Student: The target is peptide deformylase from Euphyllophyta.

Target sequence: MNRPGSQTDEIGSERIQKIIEDMVKVMRKAPGLALPAAPDWNSLKQIIVLEDTKEYISYAPKDDIKAQDRRPFELLVIINPKLKKKGKKAALFFEGCLSVDGFRAVVERYLEVEVTGLNQSGQPIKIDASGWQARILQHECDHLDGTLYVDKMVPRTFRTVENLDLPLATGCPKLGVRLLS

Starting minibinder: GRRRERVRLTVRFRDRRGRRRVLRTEGTFTVEELSERFTLYVLLATTRFEGRTYVVLGEMISLDRPDEPRTMEARLLDYEEAIFTAAEVRIER

The two are predicted to dock like this:
């Protein structure tokens, strides 16, 4: 298989560009949602799209926004993302997704990550992300590998959204940022 | 569009001892047309089996709308132990 040049031509095709456009439209209808591409097209590539606006952020509790360092960022289209952790810090916060509607669980994520891949034009891109953006990137990259947040959740934290305010079970790590050993 | 319906499910899985098991329950099958090309299928059920609570989770995105799935890969969560087992679910309408 040829390197980026071959991928760039395929990415530039009308079909792939329209798929990316549709992904962005879908993602924008569901605030705070990142959407992976269907993995069945020619083994071509896995695509994530993500965006976070002031409007999306305004729906979140202020304490969560501050605790997760959630800030707006412009649309990212990342093709064949590769993710790696940066630093020794992690954070424990509740996550959910469409496939586990009505449920949440605590997931530990690296606080900072680097994601590389190709942009919509097929050009190499490198994203250094932290906080909420880093969490979303890890969540969506896991989806591309067939991993859901419930596969990585802290035991005994899985609960209905109606029960989110209940205390964590004795022995569970506290929510927030911590230093990894 | 988005459509949500109650369905009967036959869930096949292997228990912690490797034995083949089957449970039957009702759940929610959600079909969401995300665009003209993308369709999201979500399967979710909560049930009791042999005195324990289980959650059945399935998700599939299809491109260019083939027929709706009659079976889905899923996860069966033992709620009390927080242990997931791979499962295959047959959907009856």
């Amino acid at each position: 298989m040829n390197r980026p040049g071959s991928q760039t031509d395929e990415i530039g095709s009308e079909r792939i560009q329209k798929i990316i456009e549709d992904m962005v439209k879908v993602m924008r209808k569901a605030p705070g949602l990142a959407l992976p591409a269907a993995p069945d097209w020619n083994s071509l590539k896995q695509i994530i799209v993500l965006e976070d606006t002031k409007e999306y952020i305004s729906y979140a509790p202020k304490d969560d926004i501050k605790a997760q360092d959630r800030r707006p960022f412009e649309l990212l289209v990342i093709i064949n993302p590769k993710l790696k952790k940066k630093g020794k810090k992690a954070a424990l916060f509740f996550e959910g997704c469409l496939s586990v509607d009505g449920f949440r669980a605590v997931v530990e994520r690296y606080l900072e990550v680097e994601v590389t891949g190709l942009n919509q034009s097929g050009q190499p891109i490198k994203i250094d992300a932290s906080g909420w953006q880093a969490r979303i990137l890890q969540h969506e990259c896991d989806h591309l590998d067939g991993t859901l947040y419930v596969d990585k959740m802290v035991p005994r934290t899985f609960r209905t959204v109606e029960n989110l305010d209940l205390p964590l079970a004795t022995g569970c790590p506290k929510l927030g940022v911590r230093l990894l050993s | 569009g988005r459509r949500r319906e109650r369905v009967r499910l036959t869930v096949r899985f292997r228990d912690r001892r490797g034995r083949r098991r089957v449970l039957r329950t009702e759940g929610t099958f959600t079909v969401e047309e995300l665009s003209e090309r993308f369709t999201l299928y979500v399967l979710l059920a909560t049930t009791r089996f042999e005195g324990r609570t289980y959650v059945v989770l399935g998700e599939m995105i299809s491109l260019d709308r083939p027929d709706e799935p009659r079976t889905m890969e899923a996860r069966l969560l033992d709620y009390e132990e927080a242990i997931f087992t791979a499962a295959e679910v047959r959907i009856e309408r």

Tutor: Every structure and binding verdict here comes from a prediction of the interface, not from a measurement.

Student: Binder Phe84 rests against target Val150. Is Phe84→Leu a predicted improvement or a regression?

Tutor: Neither; it performs on par, so the starting design remains our baseline. Leucine keeps target Val150 and adds Asp151, while binder Leu63 loses target Trp41. The aromatic ring seems dispensable.

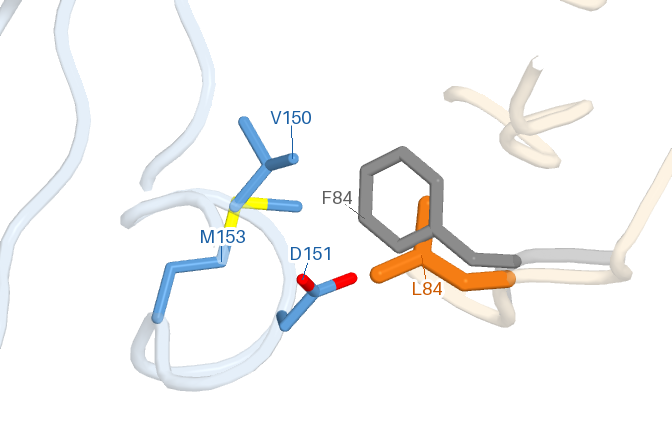
Phe84→Leu beside target Val150, Asp151 and Met153, with the old side chain gray, the new one orange and target residues blue. Dashes in these pictures mark polar contacts in a single prediction; the text follows the consensus of the predictions, so the two can differ.

Student: Binder Phe38 lies against target Asp22 and Met23. Can Phe38→Val out-bind the baseline?

Tutor: No, it is predicted to fall short. Its placement is uncertain, but valine may be too short to reach that target helix.

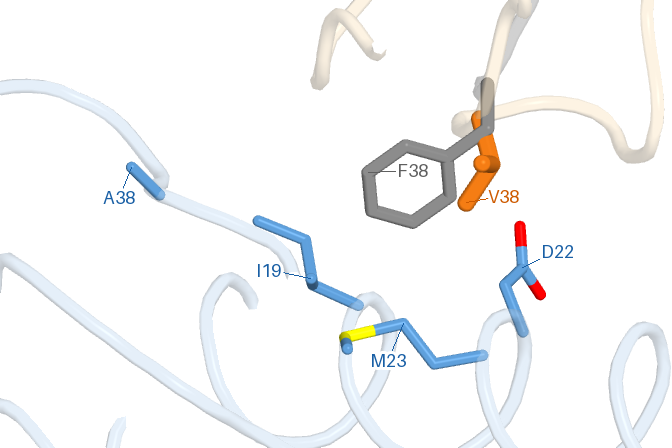
Phe38→Val near target Ile19, Asp22 and Met23.

Student: Binder Arg4 forms a salt bridge with target Asp101, and binder Leu63 touches target Ile19 and Trp41. What do Arg4→Pro and Leu63→Lys together do to the interaction?

Tutor: They loosen the predicted interaction greatly, leaving no reliable pose. Proline removes a charge and may disrupt the first strand, while lysine brings charge to a hydrophobic contact. Either could be responsible.

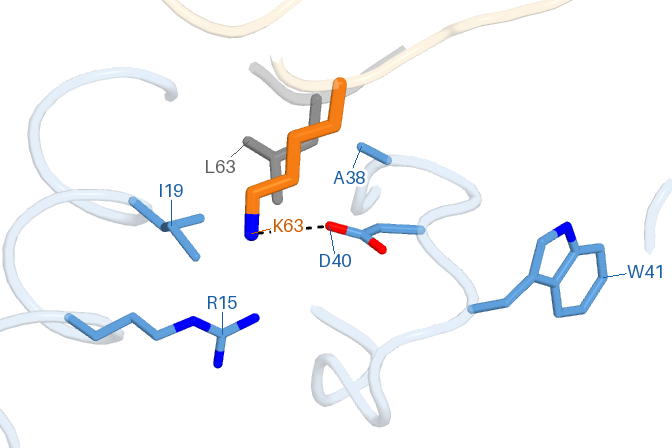
Leu63→Lys near target Arg15, Ile19 and Trp41.

Student: Ala82, on the binder's sixth strand, touches target Pro155. What's the verdict on Ala82→Ser?

Tutor: Favourable: predicted binding improves greatly, making this the baseline. Serine nestles against target Met153, Pro155, Arg156 and Phe158, and hydrogen-bonds to the backbone of Arg156, Thr157 and Phe158. A small residue that fits closely against this loop's polar backbone probably suits the site. Binder Val55 and Tyr79 also gain target Phe103, and target Val150 trades binder Phe84 for Leu77.

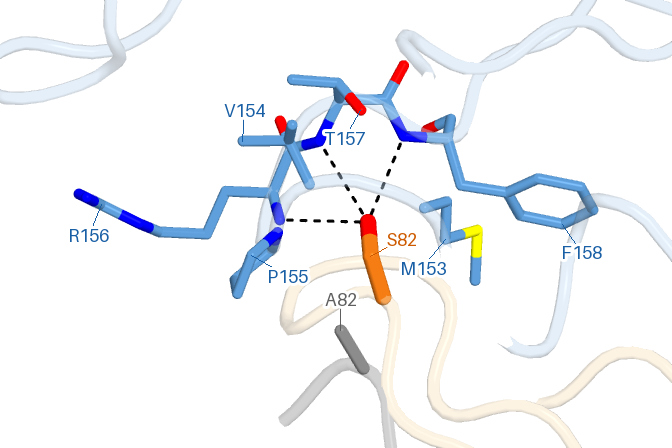
Ala82→Ser beside the target loop from Met153 to Phe158.

Student: Tyr79, in a binder loop, contacts target Phe103, Phe158, Arg159 and Thr160, hydrogen-bonding to the Thr160 backbone. Rate Tyr79→Leu: helps, hurts, or neutral?

Tutor: It hurts predicted binding. Leucine retains only target Phe158, presumably because it lacks tyrosine's reach and hydroxyl group.

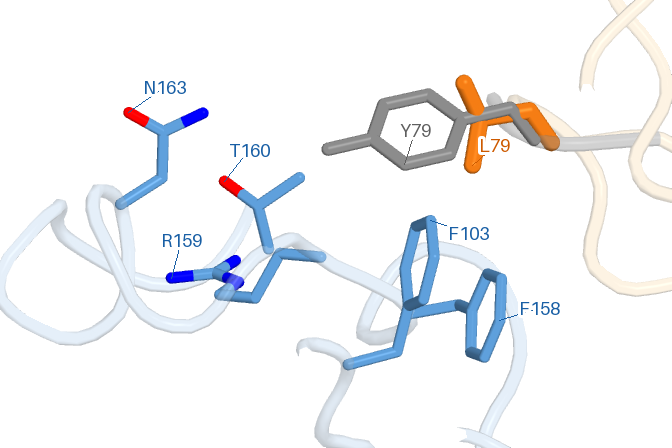
Tyr79→Leu near target Phe103, Phe158, Arg159 and Thr160.

Student: Val55, on the binder's fourth strand, meets target Phe103 and Phe158. Would Val55→Ser help or hurt?

Tutor: Hurt, and badly, in the prediction. Serine makes no lasting target contact, and binder Tyr79 loses target Arg159 and Thr160. The target's aromatic rings probably need a nonpolar partner, which may also steady the neighbouring contacts.

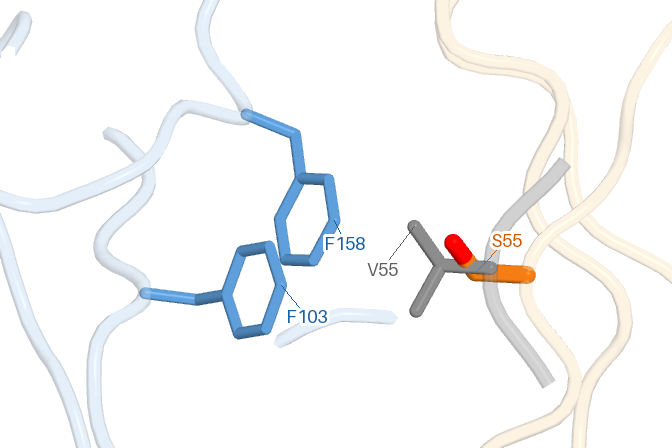
Val55→Ser beside target Phe103 and Phe158.

Student: Leu77, on the binder's fifth strand, touches target Val150 and Phe158. Is Leu77→Phe an improvement or a regression?

Tutor: A predicted regression. The ring keeps target Phe158 but exchanges Val150 for Met153, and binder Tyr79 loses contacts, including its hydrogen bond. The extra bulk may shift how this patch fits together.

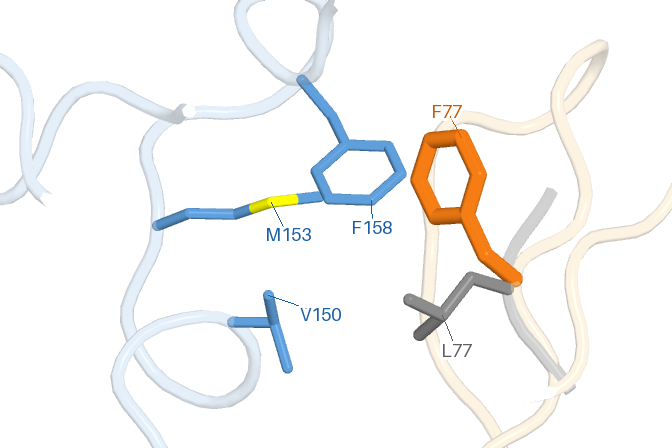
Leu77→Phe among target Val150, Met153 and Phe158.

Student: In the baseline, binder Leu63 only grazes target Ile19 and Pro39, and binder Glu81 shares a backbone hydrogen bond with target Arg156. Can Leu63→Arg with Glu81→Gln out-bind it?

Tutor: No, the prediction is a tie, so the baseline stays. Arg63 meets target Trp41, while some binder contacts with the target helix around Met23 disappear. Gln81 keeps the hydrogen bond, which involves only main-chain atoms.

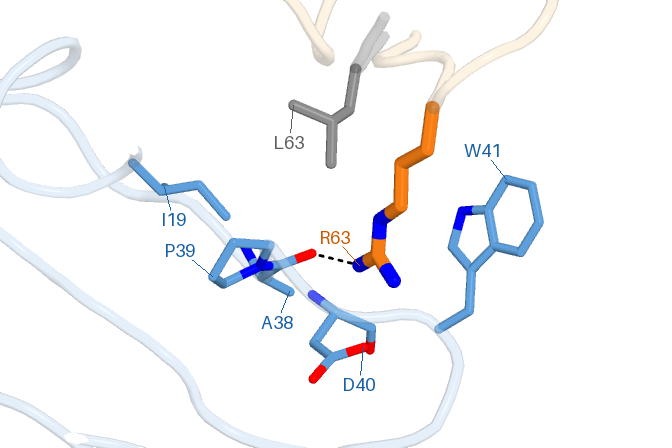
Leu63→Arg near target Ile19, Pro39 and Trp41.

Student: Binder Arg75 forms a salt bridge with target Asp151, lies against Leu148 and hydrogen-bonds to the Gly146 backbone. Say what Arg75→Trp does to the interaction.

Tutor: It loosens the modelled interaction severely. No dependable pose emerges, but tryptophan cannot supply the positive charge, so losing that polar anchor is a likely cause.

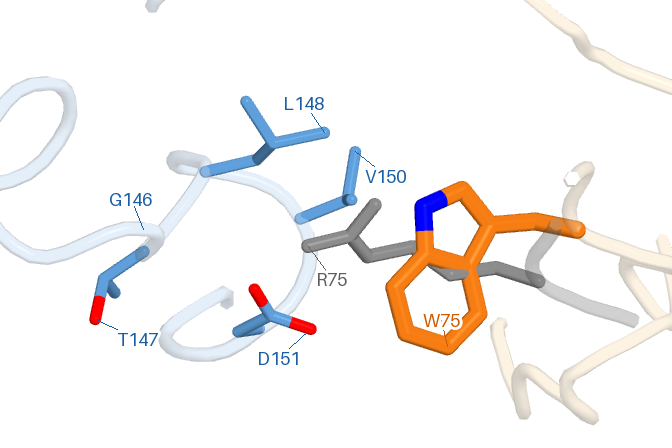
Arg75→Trp near target Gly146, Leu148 and Asp151.

Student: Binder Glu81 and Ser82 both hydrogen-bond to the target loop around Arg156. What's the verdict on Glu81→Leu with Ser82→Thr?

Tutor: Unfavourable, with weaker predicted binding. Leu81 has no consistent contact, and Thr82 touches target Met153 and Pro155 without serine's hydrogen bonds. Binder Tyr79 also loses target Thr160. Threonine's extra methyl may crowd the loop, though the substitutions' effects cannot be separated.

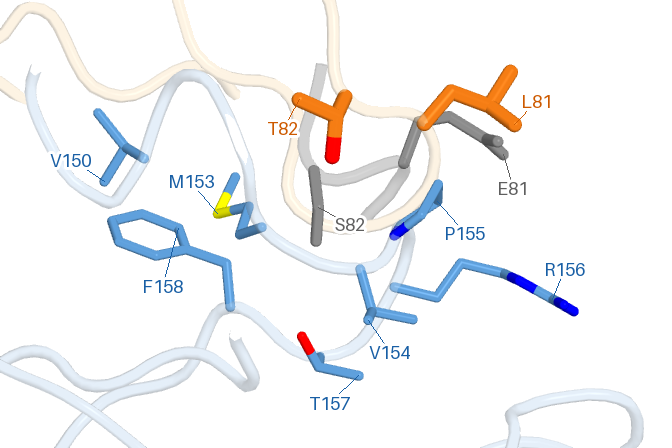
Ser82→Thr and Glu81→Leu beside target Met153 through Phe158.

Student: Back to binder Leu77, against target Val150 and Phe158. Does Leu77→Ile help, hurt, or make no difference?

Tutor: It helps predicted binding greatly and joins Ser82 in the baseline. Isoleucine touches the same residues, so the contacts don't explain the gain. Branching close to the backbone generally favours strands, which might contribute.

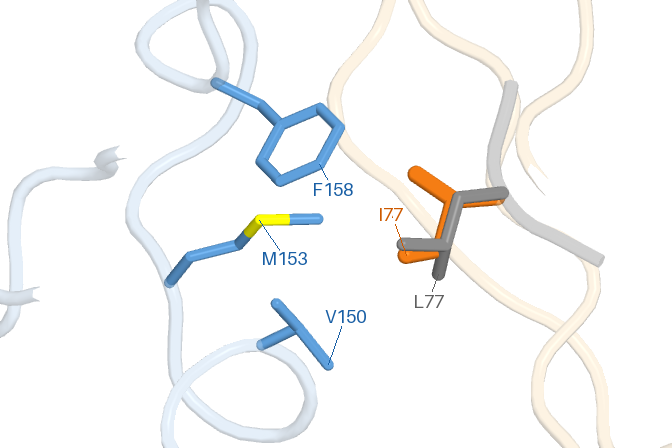
Leu77→Ile among target Val150, Met153 and Phe158.

Student: Arg37, in a binder loop, touches target Ile19 and Asp22, near the similarly charged Arg15. Binder Ser82 still holds the target's Arg156 loop. Would Arg37→Trp with Ser82→Tyr help or hurt?

Tutor: The pair is predicted to hurt a great deal, and yields no trustworthy pose. Tyrosine may be too large for serine's niche, but the tryptophan could also be responsible.

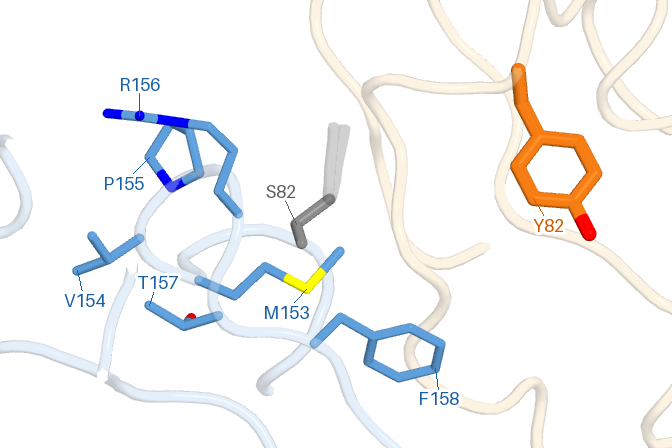
Ser82→Tyr, laid onto the earlier design's pose, beside target Met153 through Phe158.

Student: Binder Phe84 now touches target Asp151, while Ala86, on the same binder strand, has no stable contact. Is Phe84→Ala with Ala86→Arg an improvement or a regression?

Tutor: A predicted improvement, and both enter the baseline. Ala84 meets target Val150, Arg86 brushes target Gly146 and Asp151, and binder Arg75 gains packing against Asp151. Less bulk, or more positive charge near the aspartate, may help; neither is tested alone.

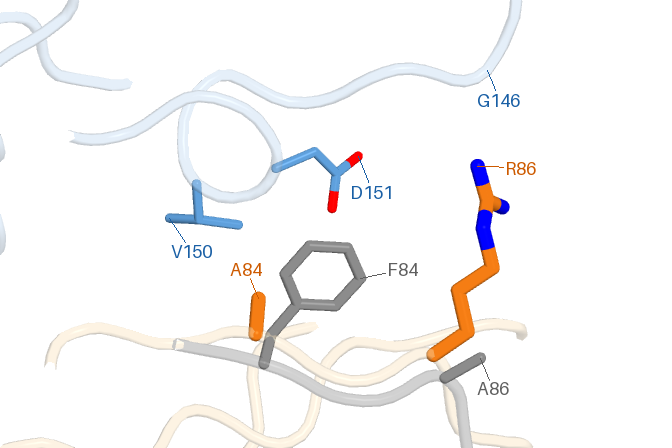
Phe84→Ala and Ala86→Arg near target Gly146, Val150 and Asp151.

Student: Binder Ile77 contacts target Val150 and Phe158, and binder Ser82 bonds to the target loop's backbone. Can Ile77→Leu with Ser82→Trp out-bind the baseline?

Tutor: No, it falls far short in the prediction. Leu77 keeps the same partners, while Trp82 lies against target Pro155, Arg156 and Phe158 without the hydrogen bonds. Leucine already ranks well below isoleucine here, so tryptophan's share is unclear.

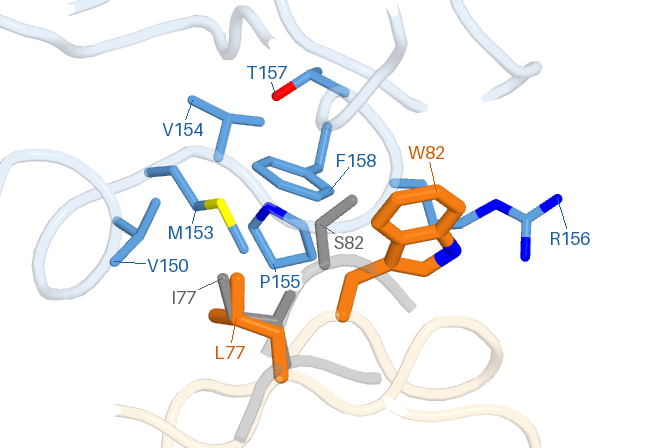
Ser82→Trp and Ile77→Leu near target Val150, Pro155, Arg156 and Phe158.

Student: With binder Arg37 still by target Arg15, Ile19 and Asp22, and binder Ser82 on its target loop, what do Arg37→Thr and Ser82→Gly do?

Tutor: Nothing notable; the predicted interaction holds, and the baseline stays. Thr37 hydrogen-bonds to target Asp22, while Gly82 only skims the loop. That bond and reduced repulsion from target Arg15 may offset losing serine, or serine's hydrogen bonds may matter less than they appear to.

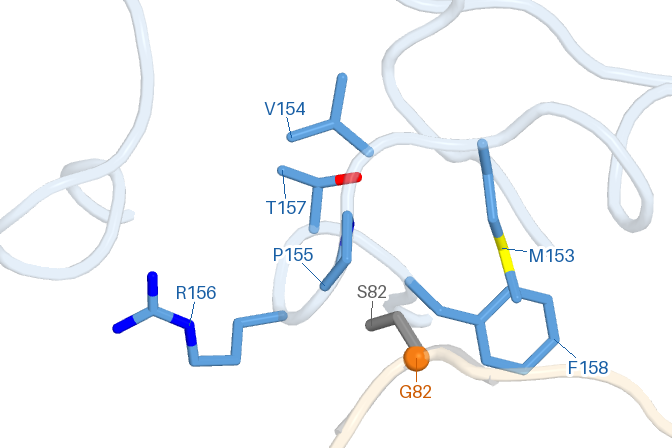
Ser82→Gly beside target Met153 through Phe158.

Student: Which design ranks best overall?

Tutor: The one carrying Leu77→Ile, Ala82→Ser, Phe84→Ala and Ala86→Arg. Its interface is confidently modelled, and its predicted binding is far better than the starting design's.

Final sequence: GRRRERVRLTVRFRDRRGRRRVLRTEGTFTVEELSERFTLYVLLATTRFEGRTYVVLGEMISLDRPDEPRTMEARLIDYEESIATRAEVRIER

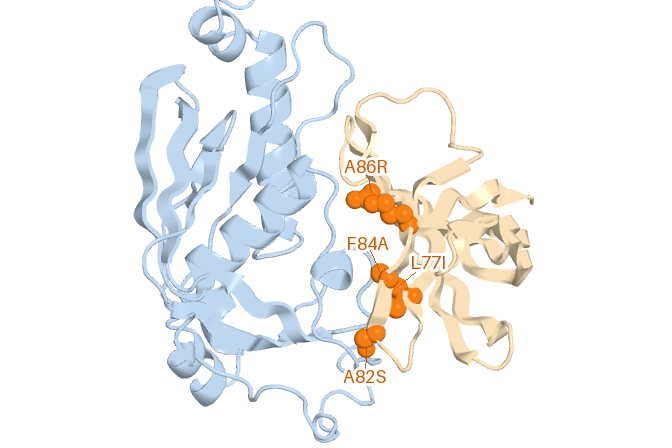
The whole final complex, with the target pale blue, the binder pale orange and side chains that differ from the start as orange spheres.

Student: So what does this target want from a binder?

Tutor: The predictions favour a hydrophobic patch of binder Val55, Ile77 and Tyr79 over target Phe103, Val150 and Phe158, with a small residue, preferably serine, at binder position 82 against the adjoining loop. They favour binder Arg75 paired with target Asp151, the binder's Ala84 and Arg86 together nearby, and a large nonpolar side chain such as binder Phe38 against the target's Met23 helix.

On the binder, they disfavour polar serine at 55, smaller aliphatic replacements for the rings at 38 and 79, leucine or phenylalanine at 77, and tryptophan at 75. Anything larger than serine at 82 also looks risky, as does Pro4 with Lys63, though that evidence comes only from paired substitutions.